# Side-chain replacements in a nanobody against an XRE-family regulator

The starting design was a nanobody (VHH) modelled against the XRE-family helix-turn-helix domain of a DNA-binding transcriptional regulator from Microbacterium sp. RURRCA19A.

Target: MPSLVRQSDPMNVDEGEHALRRKRVASSIGIFIRETREEKGLSQDSVARISGLSTHAYGCLERGVSPSGRDANPTIDTLLRVSEALEIDLYAIWRIGIRGWQRYSPR

Starting nanobody: QVQLQESGGGLVQAGGSLRLSCAASGRTSAFLLTGWFRQAPGKEREFVAAIIDIGGITNYADSVKGRFTISRDNAKNTVYLQMNSLKPEDTAVYYCAANYRADFNARYFYWGQGTQVTVSS

Predicted starting complex, target first:
């Protein structure tokens, strides 16, 4: 099995592509979460409160970014909490994320 | 914006058949739960049938079992209700409804505008 240490390998070319794919996943998930919240008539503040997030952090998630301004990388727990607040399954969120990942893999 | 659009309603003689369609647009992700409800004049809206995307599991009201079949065409993002052996009692406005939660007991958050089904004797 190859080593799990990967920072010095030729895979740096793949790291750039991986980052782009993750950006598309984060953006797709953020848009889906925002549209779902709006369709259910919920405020960002309401969903953030139920999810245990600050309203700022929640708003960043909807925009596909982290509070530090990087691409969003929410934990599984964060997505589970948001899914419960929106009364949807995490599976629905992940299906959107997988479509965003696949759409930007033209090889 | 997600939108649900019913079609296929109309006038039919008792004993006849109709197929209703519920097309989802606005987002390409399929709903995890889609159901059909109906409301006759002066009555409360009642459940007819539902389908869960994962596994194609279905549930039916007792009044329609054996006569109605719910199905899904994932390529068209469309859910169908095949209604056979129609009775005058099936006369109603039929609504499709959906959610992103795979649970027959979940609330339905997305609703279509309805399509009229009239069964004459």
């Amino acid at each position: 099995m190859p080593s799990l240490v990967r920072q010095s390998d030729p895979m740096n070319v793949d790291e750039g592509e991986h980052a782009l794919r993750r950006k598309r996943v984060a953006s797709s998930i953020g848009i889906f979460i925002r549209e779902t919240r709006e369709e259910k008539g919920l405020s960002q503040d309401s969903v953030a409160r139920i999810s245990g997030l600050s309203t700022h952090a929640y708003g960043c998630l909807e925009r596909g970014v982290s509070p530090s301004g990087r691409d969003a990388n929410p934990t599984i727990d964060t997505l589970l909490r948001v899914s419960e607040a929106l009364e949807i399954d995490l599976y629905a969120i992940w299906r959107i994320g997988i479509r965003g990942w696949q759409r930007y893999s033209p090889r | 914006q997600v939108q649900l659009q019913e079609s296929g309603g109309g006038l039919v003689q008792a004993g006849g058949s109709l197929r209703l369609s519920c097309a989802a647009s606005g987002r390409t992700s399929a709903f995890l739960l889609t159901g059909w409800f109906r409301q006759a004049p002066g009555k409360e809206r009642e459940f007819v049938a539902a389908i869960i995307d994962i596994g194609g599991i279905t549930n039916y009201a007792d009044s329609v079992k054996g006569r109605f079949t719910i199905s899904r065409d994932n390529a068209k993002n469309t859910v169908y209700l095949q209604m056979n052996s129609l009775k005058p009692e099936d006369t109603a406005v039929y609504y499709c409804a959906a959610n992103y939660r795979a649970d027959f007991n979940a609330r339905y958050f997305y609703w279509g505008q309805g399509t009229q089904v009239t069964v004459s004797s």

Residues are numbered sequentially along each chain, without an antibody numbering scheme. All structures and effects on binding described here came from prediction, not from laboratory measurement.

The nanobody lay across two target helices and a loop. Its CDR1 reached target F32, E35, E39, Y91 and I96, and CDR2 met Y91 and R95. CDR3 ran along the acidic loop E87–D89 and also touched E39 and K40. Each trial was compared with the best design so far, called the reference.

## Trial 1

N99W/R101V/F109L/Y110M, all in CDR3, greatly reduced predicted binding. The replacements removed side chains that had hydrogen-bonded to target K40 and E39 and formed salt bridges with E84 and D89. Nonpolar groups may have suited this charged surface poorly, but the variant could not be placed reliably.

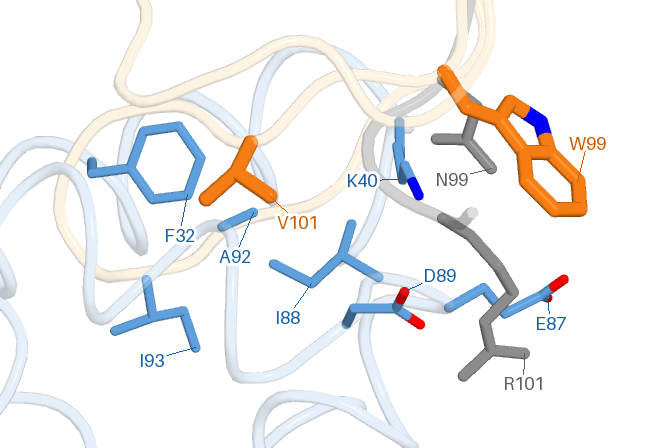
N99W/R101V laid onto the earlier pose near target K40, E87 and D89, with old side chains gray, new ones orange and target residues blue. Throughout, dashed lines are the polar contacts of just the one model drawn; the discussion ignores those that don't recur across predictions.

## Trial 2

S29L/F31I/R101S/A102S improved predicted binding and became the reference. In CDR1, L29 extended the serine's contact with target I96 to R95 and R99, and the backbones of L29 and I31 hydrogen-bonded to R95. In CDR3, S101 gave up the arginine's salt bridges, but both new serines hydrogen-bonded to target D89. Better helix coverage and small hydroxyl donors beside the carboxylate may both have helped.

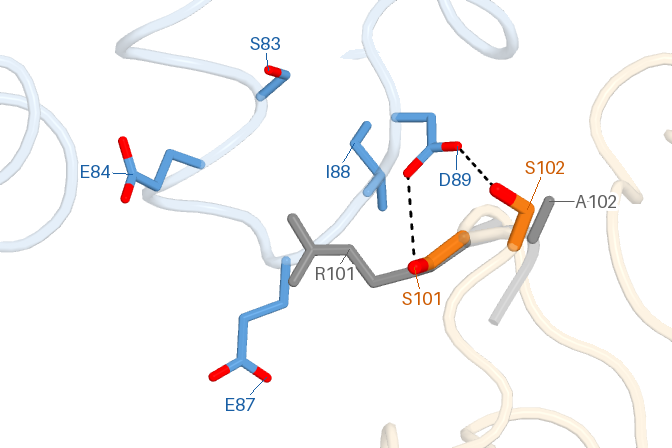
R101S/A102S beside target E84, E87, I88 and D89.

## Trial 3

Y100K/Y110H ranked worse. In CDR3, K100 kept the tyrosine's contacts with target F32, I88 and D89, adding a hydrogen bond to T36 and a salt bridge with E39. However, H110 only grazed E39, and binder R27 and L29 lost contacts. The new polar bonds apparently did not compensate.

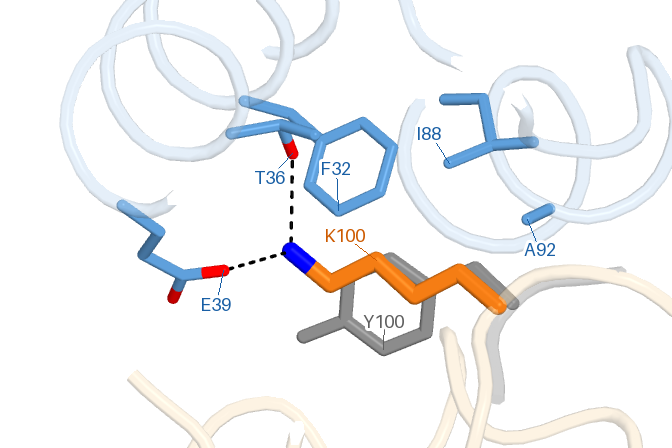
Y100K among target F32, T36, E39 and I88.

## Trial 4

L29D/D53Q/S101Y/S102L brought a large predicted loss and left no dependable pose. It put a charge where leucine had covered target I96, removed the CDR2 salt bridge with R95, and replaced both serines at D89 with bulky residues. Any of these could have contributed.

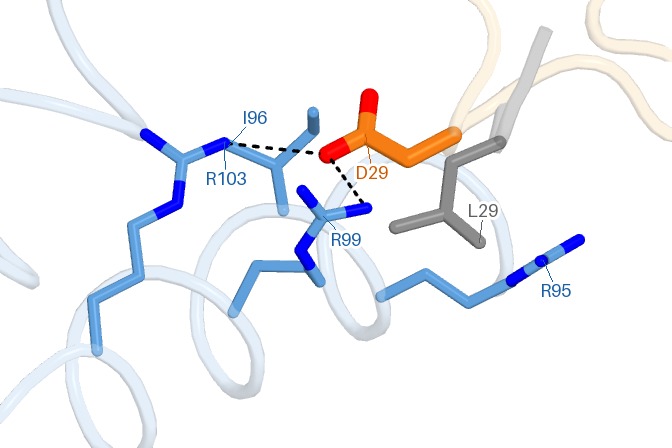
L29D near target R95, I96 and R99.

## Trial 5

L29F/D53W/Y100K/S102T was predicted to be highly damaging. Large rings replaced two binder residues that had met target R95, while the tyrosine against F32 and I88 was lost. Crowding was possible, although the model found no convincing arrangement to inspect.

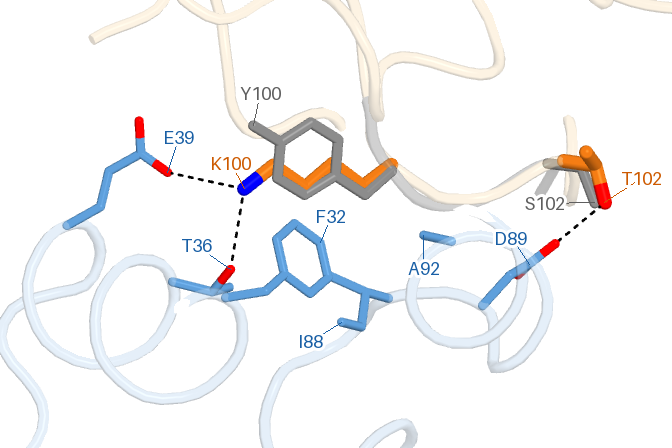
Y100K/S102T near target F32, I88 and D89.

## Trial 6

L29I/A30G/Y100F/S102I reduced predicted binding. Binder I29 and F100 reproduced their predecessors' contacts, whereas G30 largely withdrew from target F32 and I96. I102 kept the backbone hydrogen bond to target D89 but lacked the hydroxyl for a second, one plausible source of the loss.

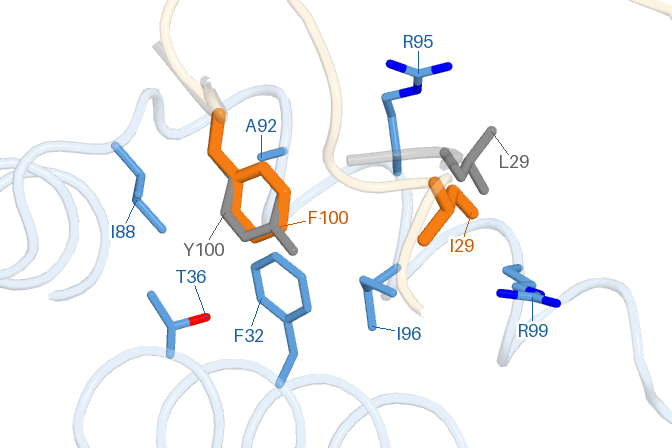
Y100F/L29I against target F32, I88, R95 and I96.

## Trial 7

D53G/S101K left predicted binding essentially unchanged, and the reference was retained. G53 lost the salt bridge with target R95, while K101 rested against D89 without the serine's hydrogen bond. Neither bond appeared essential, although opposing effects could have cancelled.

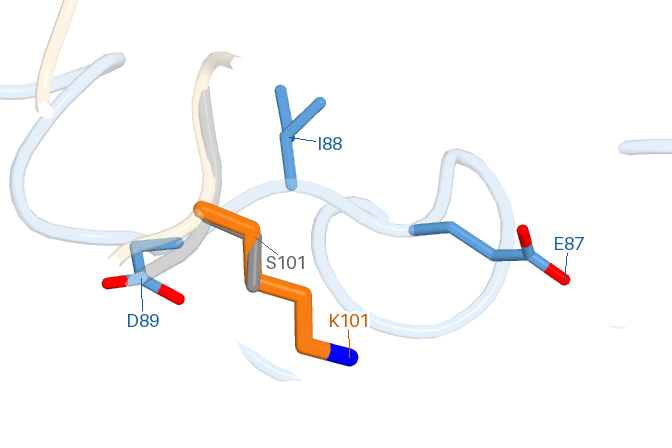
S101K beside target E87, I88 and D89.

## Trial 8

L32A/S101R/S102F/F109H ranked far worse, with its placement unresolved. Binder L32, in CDR1, had nestled against target D89, Y91, A92 and R95, and F109 had covered E39 and K40. Alanine and histidine offered less nonpolar surface, and phenylalanine could not supply the hydroxyl bond from binder S102 to D89.

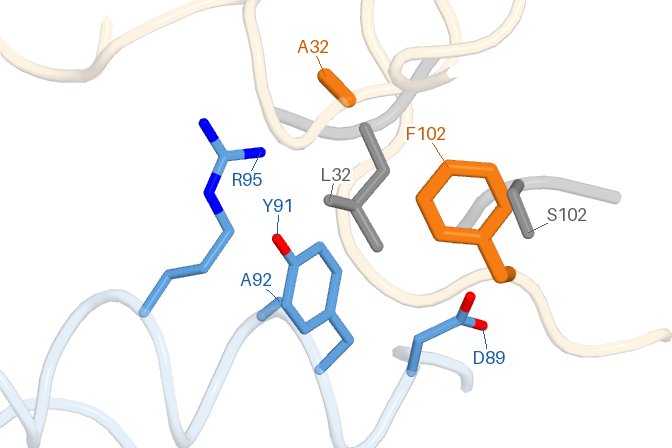
S102F/L32A laid onto the earlier pose near target D89, Y91, A92 and R95.

## Trial 9

A30G/I52K/N99D/D103N gave a predicted gain and was carried forward. G30 only brushed target F32 and I96, which alanine had contacted, and D99 scarcely reached E87. K52 in CDR2 and N103 in CDR3, like their predecessors, made no lasting target contact. The contacts did not explain the gain.

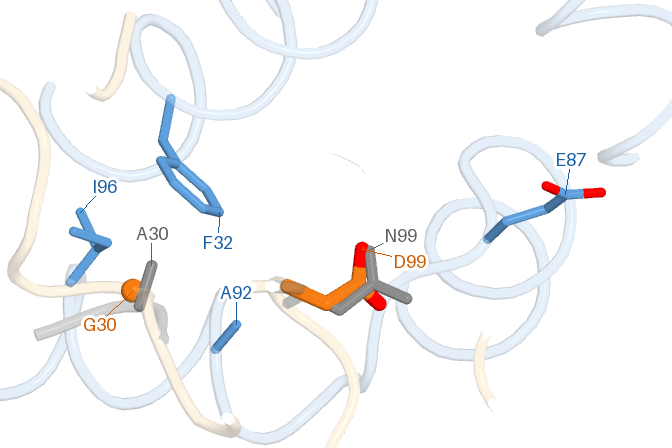
A30G/N99D near target F32, E87, A92 and I96.

## Trial 10

L29F/L32I/Y100D/S102Q was predicted to be strongly deleterious, and no trustworthy pose emerged. Both CDR1 leucines changed shape, and glutamine lengthened the side chain bonded to target D89. Aspartate also replaced the binder's ring against target F32, T36 and I88, a probable mismatch for a largely nonpolar patch flanked by acids.

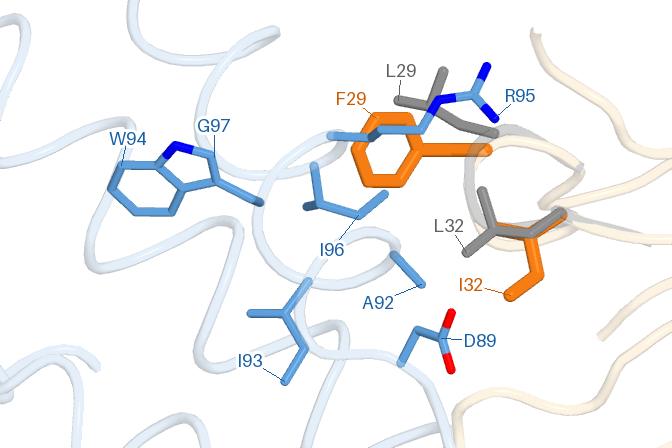
L29F/L32I laid onto the earlier pose near target D89, A92, R95 and I96.

## Trial 11

R27S/Y110L was predicted to be advantageous and became the reference. In CDR1, S27 gave up all the arginine's contacts, including salt bridges with target E35 and E39. L110 still lay against E39 without the tyrosine's hydrogen bond, and binder L29 regained side-chain contact with R95. Exposed polar bonds compete with water and may have contributed little, but neither replacement was tested alone.

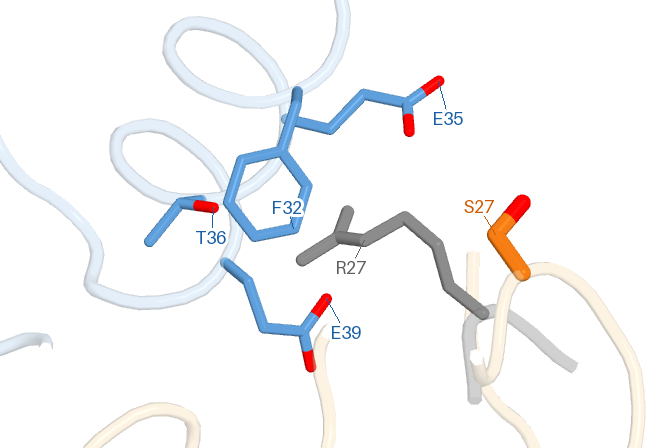
R27S near target F32, E35, T36 and E39.

## Trial 12

L32F/D53Y/S102G/F109L sharply reduced predicted binding. Two rings were introduced where the binder had met target Y91 and R95, the hydroxyl bonded to D89 disappeared, and the residue over E39 and K40 shrank. With the pose uncertain, crowding could not be distinguished from lost contacts.

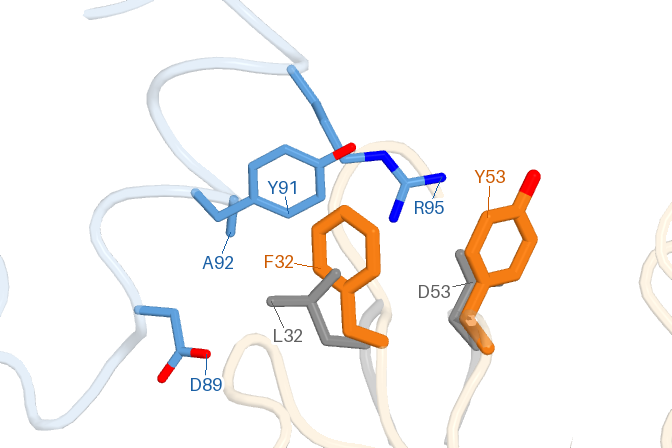
L32F/D53Y laid onto the earlier pose near target Y91, A92 and R95.

## Trial 13

L29Q/L32K/D53Y/Y100W produced a large predicted loss, without a credible complex. Polar residues replaced both CDR1 leucines, which had lain along the target helix from Y91 to R99, and positions 53 and 100 of the binder grew. Lysine may also have been repelled by target R95.

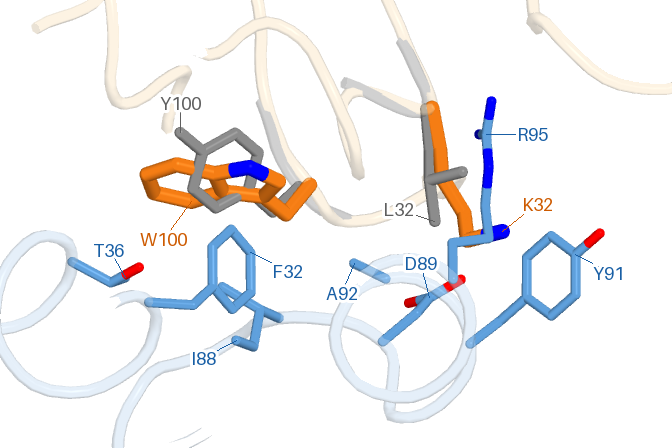
Y100W/L32K laid onto the earlier pose near target F32, I88, Y91 and R95.

## Trial 14

R107P/F109H, both in CDR3, ranked much worse. P107 lost the salt bridge with target E87, and proline may have constrained the loop. H109 stayed against target E39 and K40 and even added a hydrogen bond to E39, which did not rescue the pair.

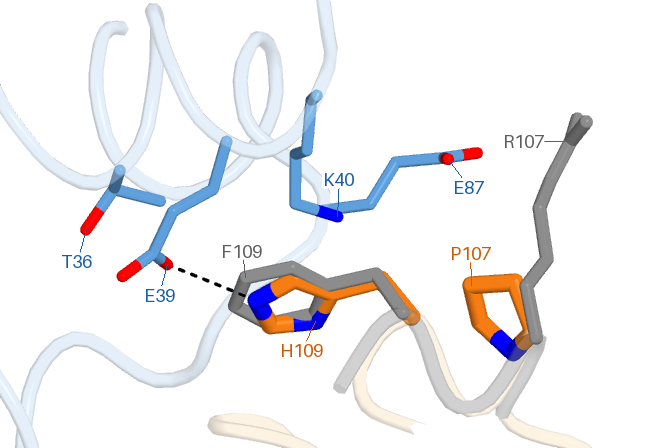
R107P/F109H near target E39, K40 and E87.

## Trial 15

F109W/L110I was predicted to be severely damaging. W109 no longer held contact with target E39 or K40, and I110 hardly reached E39, although binder Y108 now met K40 and S101 met I88. Since both replacements were hydrophobic, shape seemed to matter here.

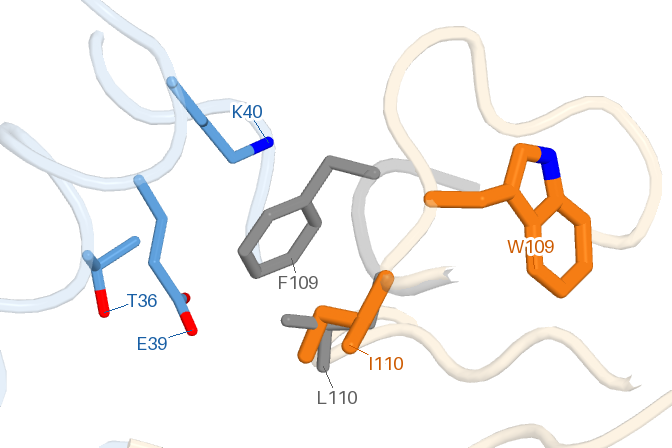
F109W/L110I near target T36, E39 and K40.

## Trial 16

L32A/F109H greatly reduced predicted binding and gave no reliable pose. The pair trimmed the binder's contact with target Y91 and A92 and made the ring over E39 and K40 more polar. F109H had retained a pose in trial 14, which pointed tentatively to binder L32 as an anchor.

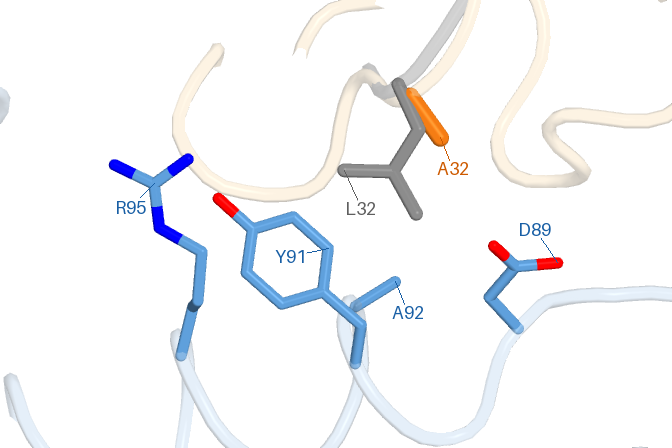
L32A near target D89, Y91, A92 and R95.

## What the target wants from a binder

The best design came from trial 11 and combined the replacements of trials 2, 9 and 11. It ranked far better than the start, with a confidently predicted interface.

Final nanobody: QVQLQESGGGLVQAGGSLRLSCAASGSTLGILLTGWFRQAPGKEREFVAAIKDIGGITNYADSVKGRFTISRDNAKNTVYLQMNSLKPEDTAVYYCAADYSSNFNARYFLWGQGTQVTVSS

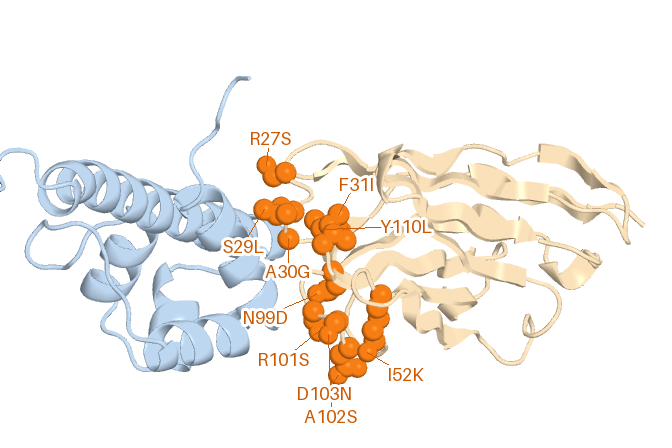
The final complex, with the target pale blue, the binder pale orange and side chains differing from the start as orange spheres.

The predictions favored leucines at binder positions 29 and 32 along the target's Y91–R99 helix, supported by I54 against Y91 and by CDR1 backbone bonds to R95. In CDR3, they favored Y100 against target F32, T36 and I88, a small hydroxyl donor, S102, at D89, and R107 paired with E87. They also favored F109 over target E39 and K40, with L110 against E39.

Salt bridges were an uneven guide: those of binder R27 and R101 were lost in improved designs, and that of D53 in a neutral one. The predictions disfavored variants that changed the size or polarity of the two CDR1 leucines or replaced Y100, S102, R107 or F109. Because replacements always came in groups, these preferences remained inferences about individual positions.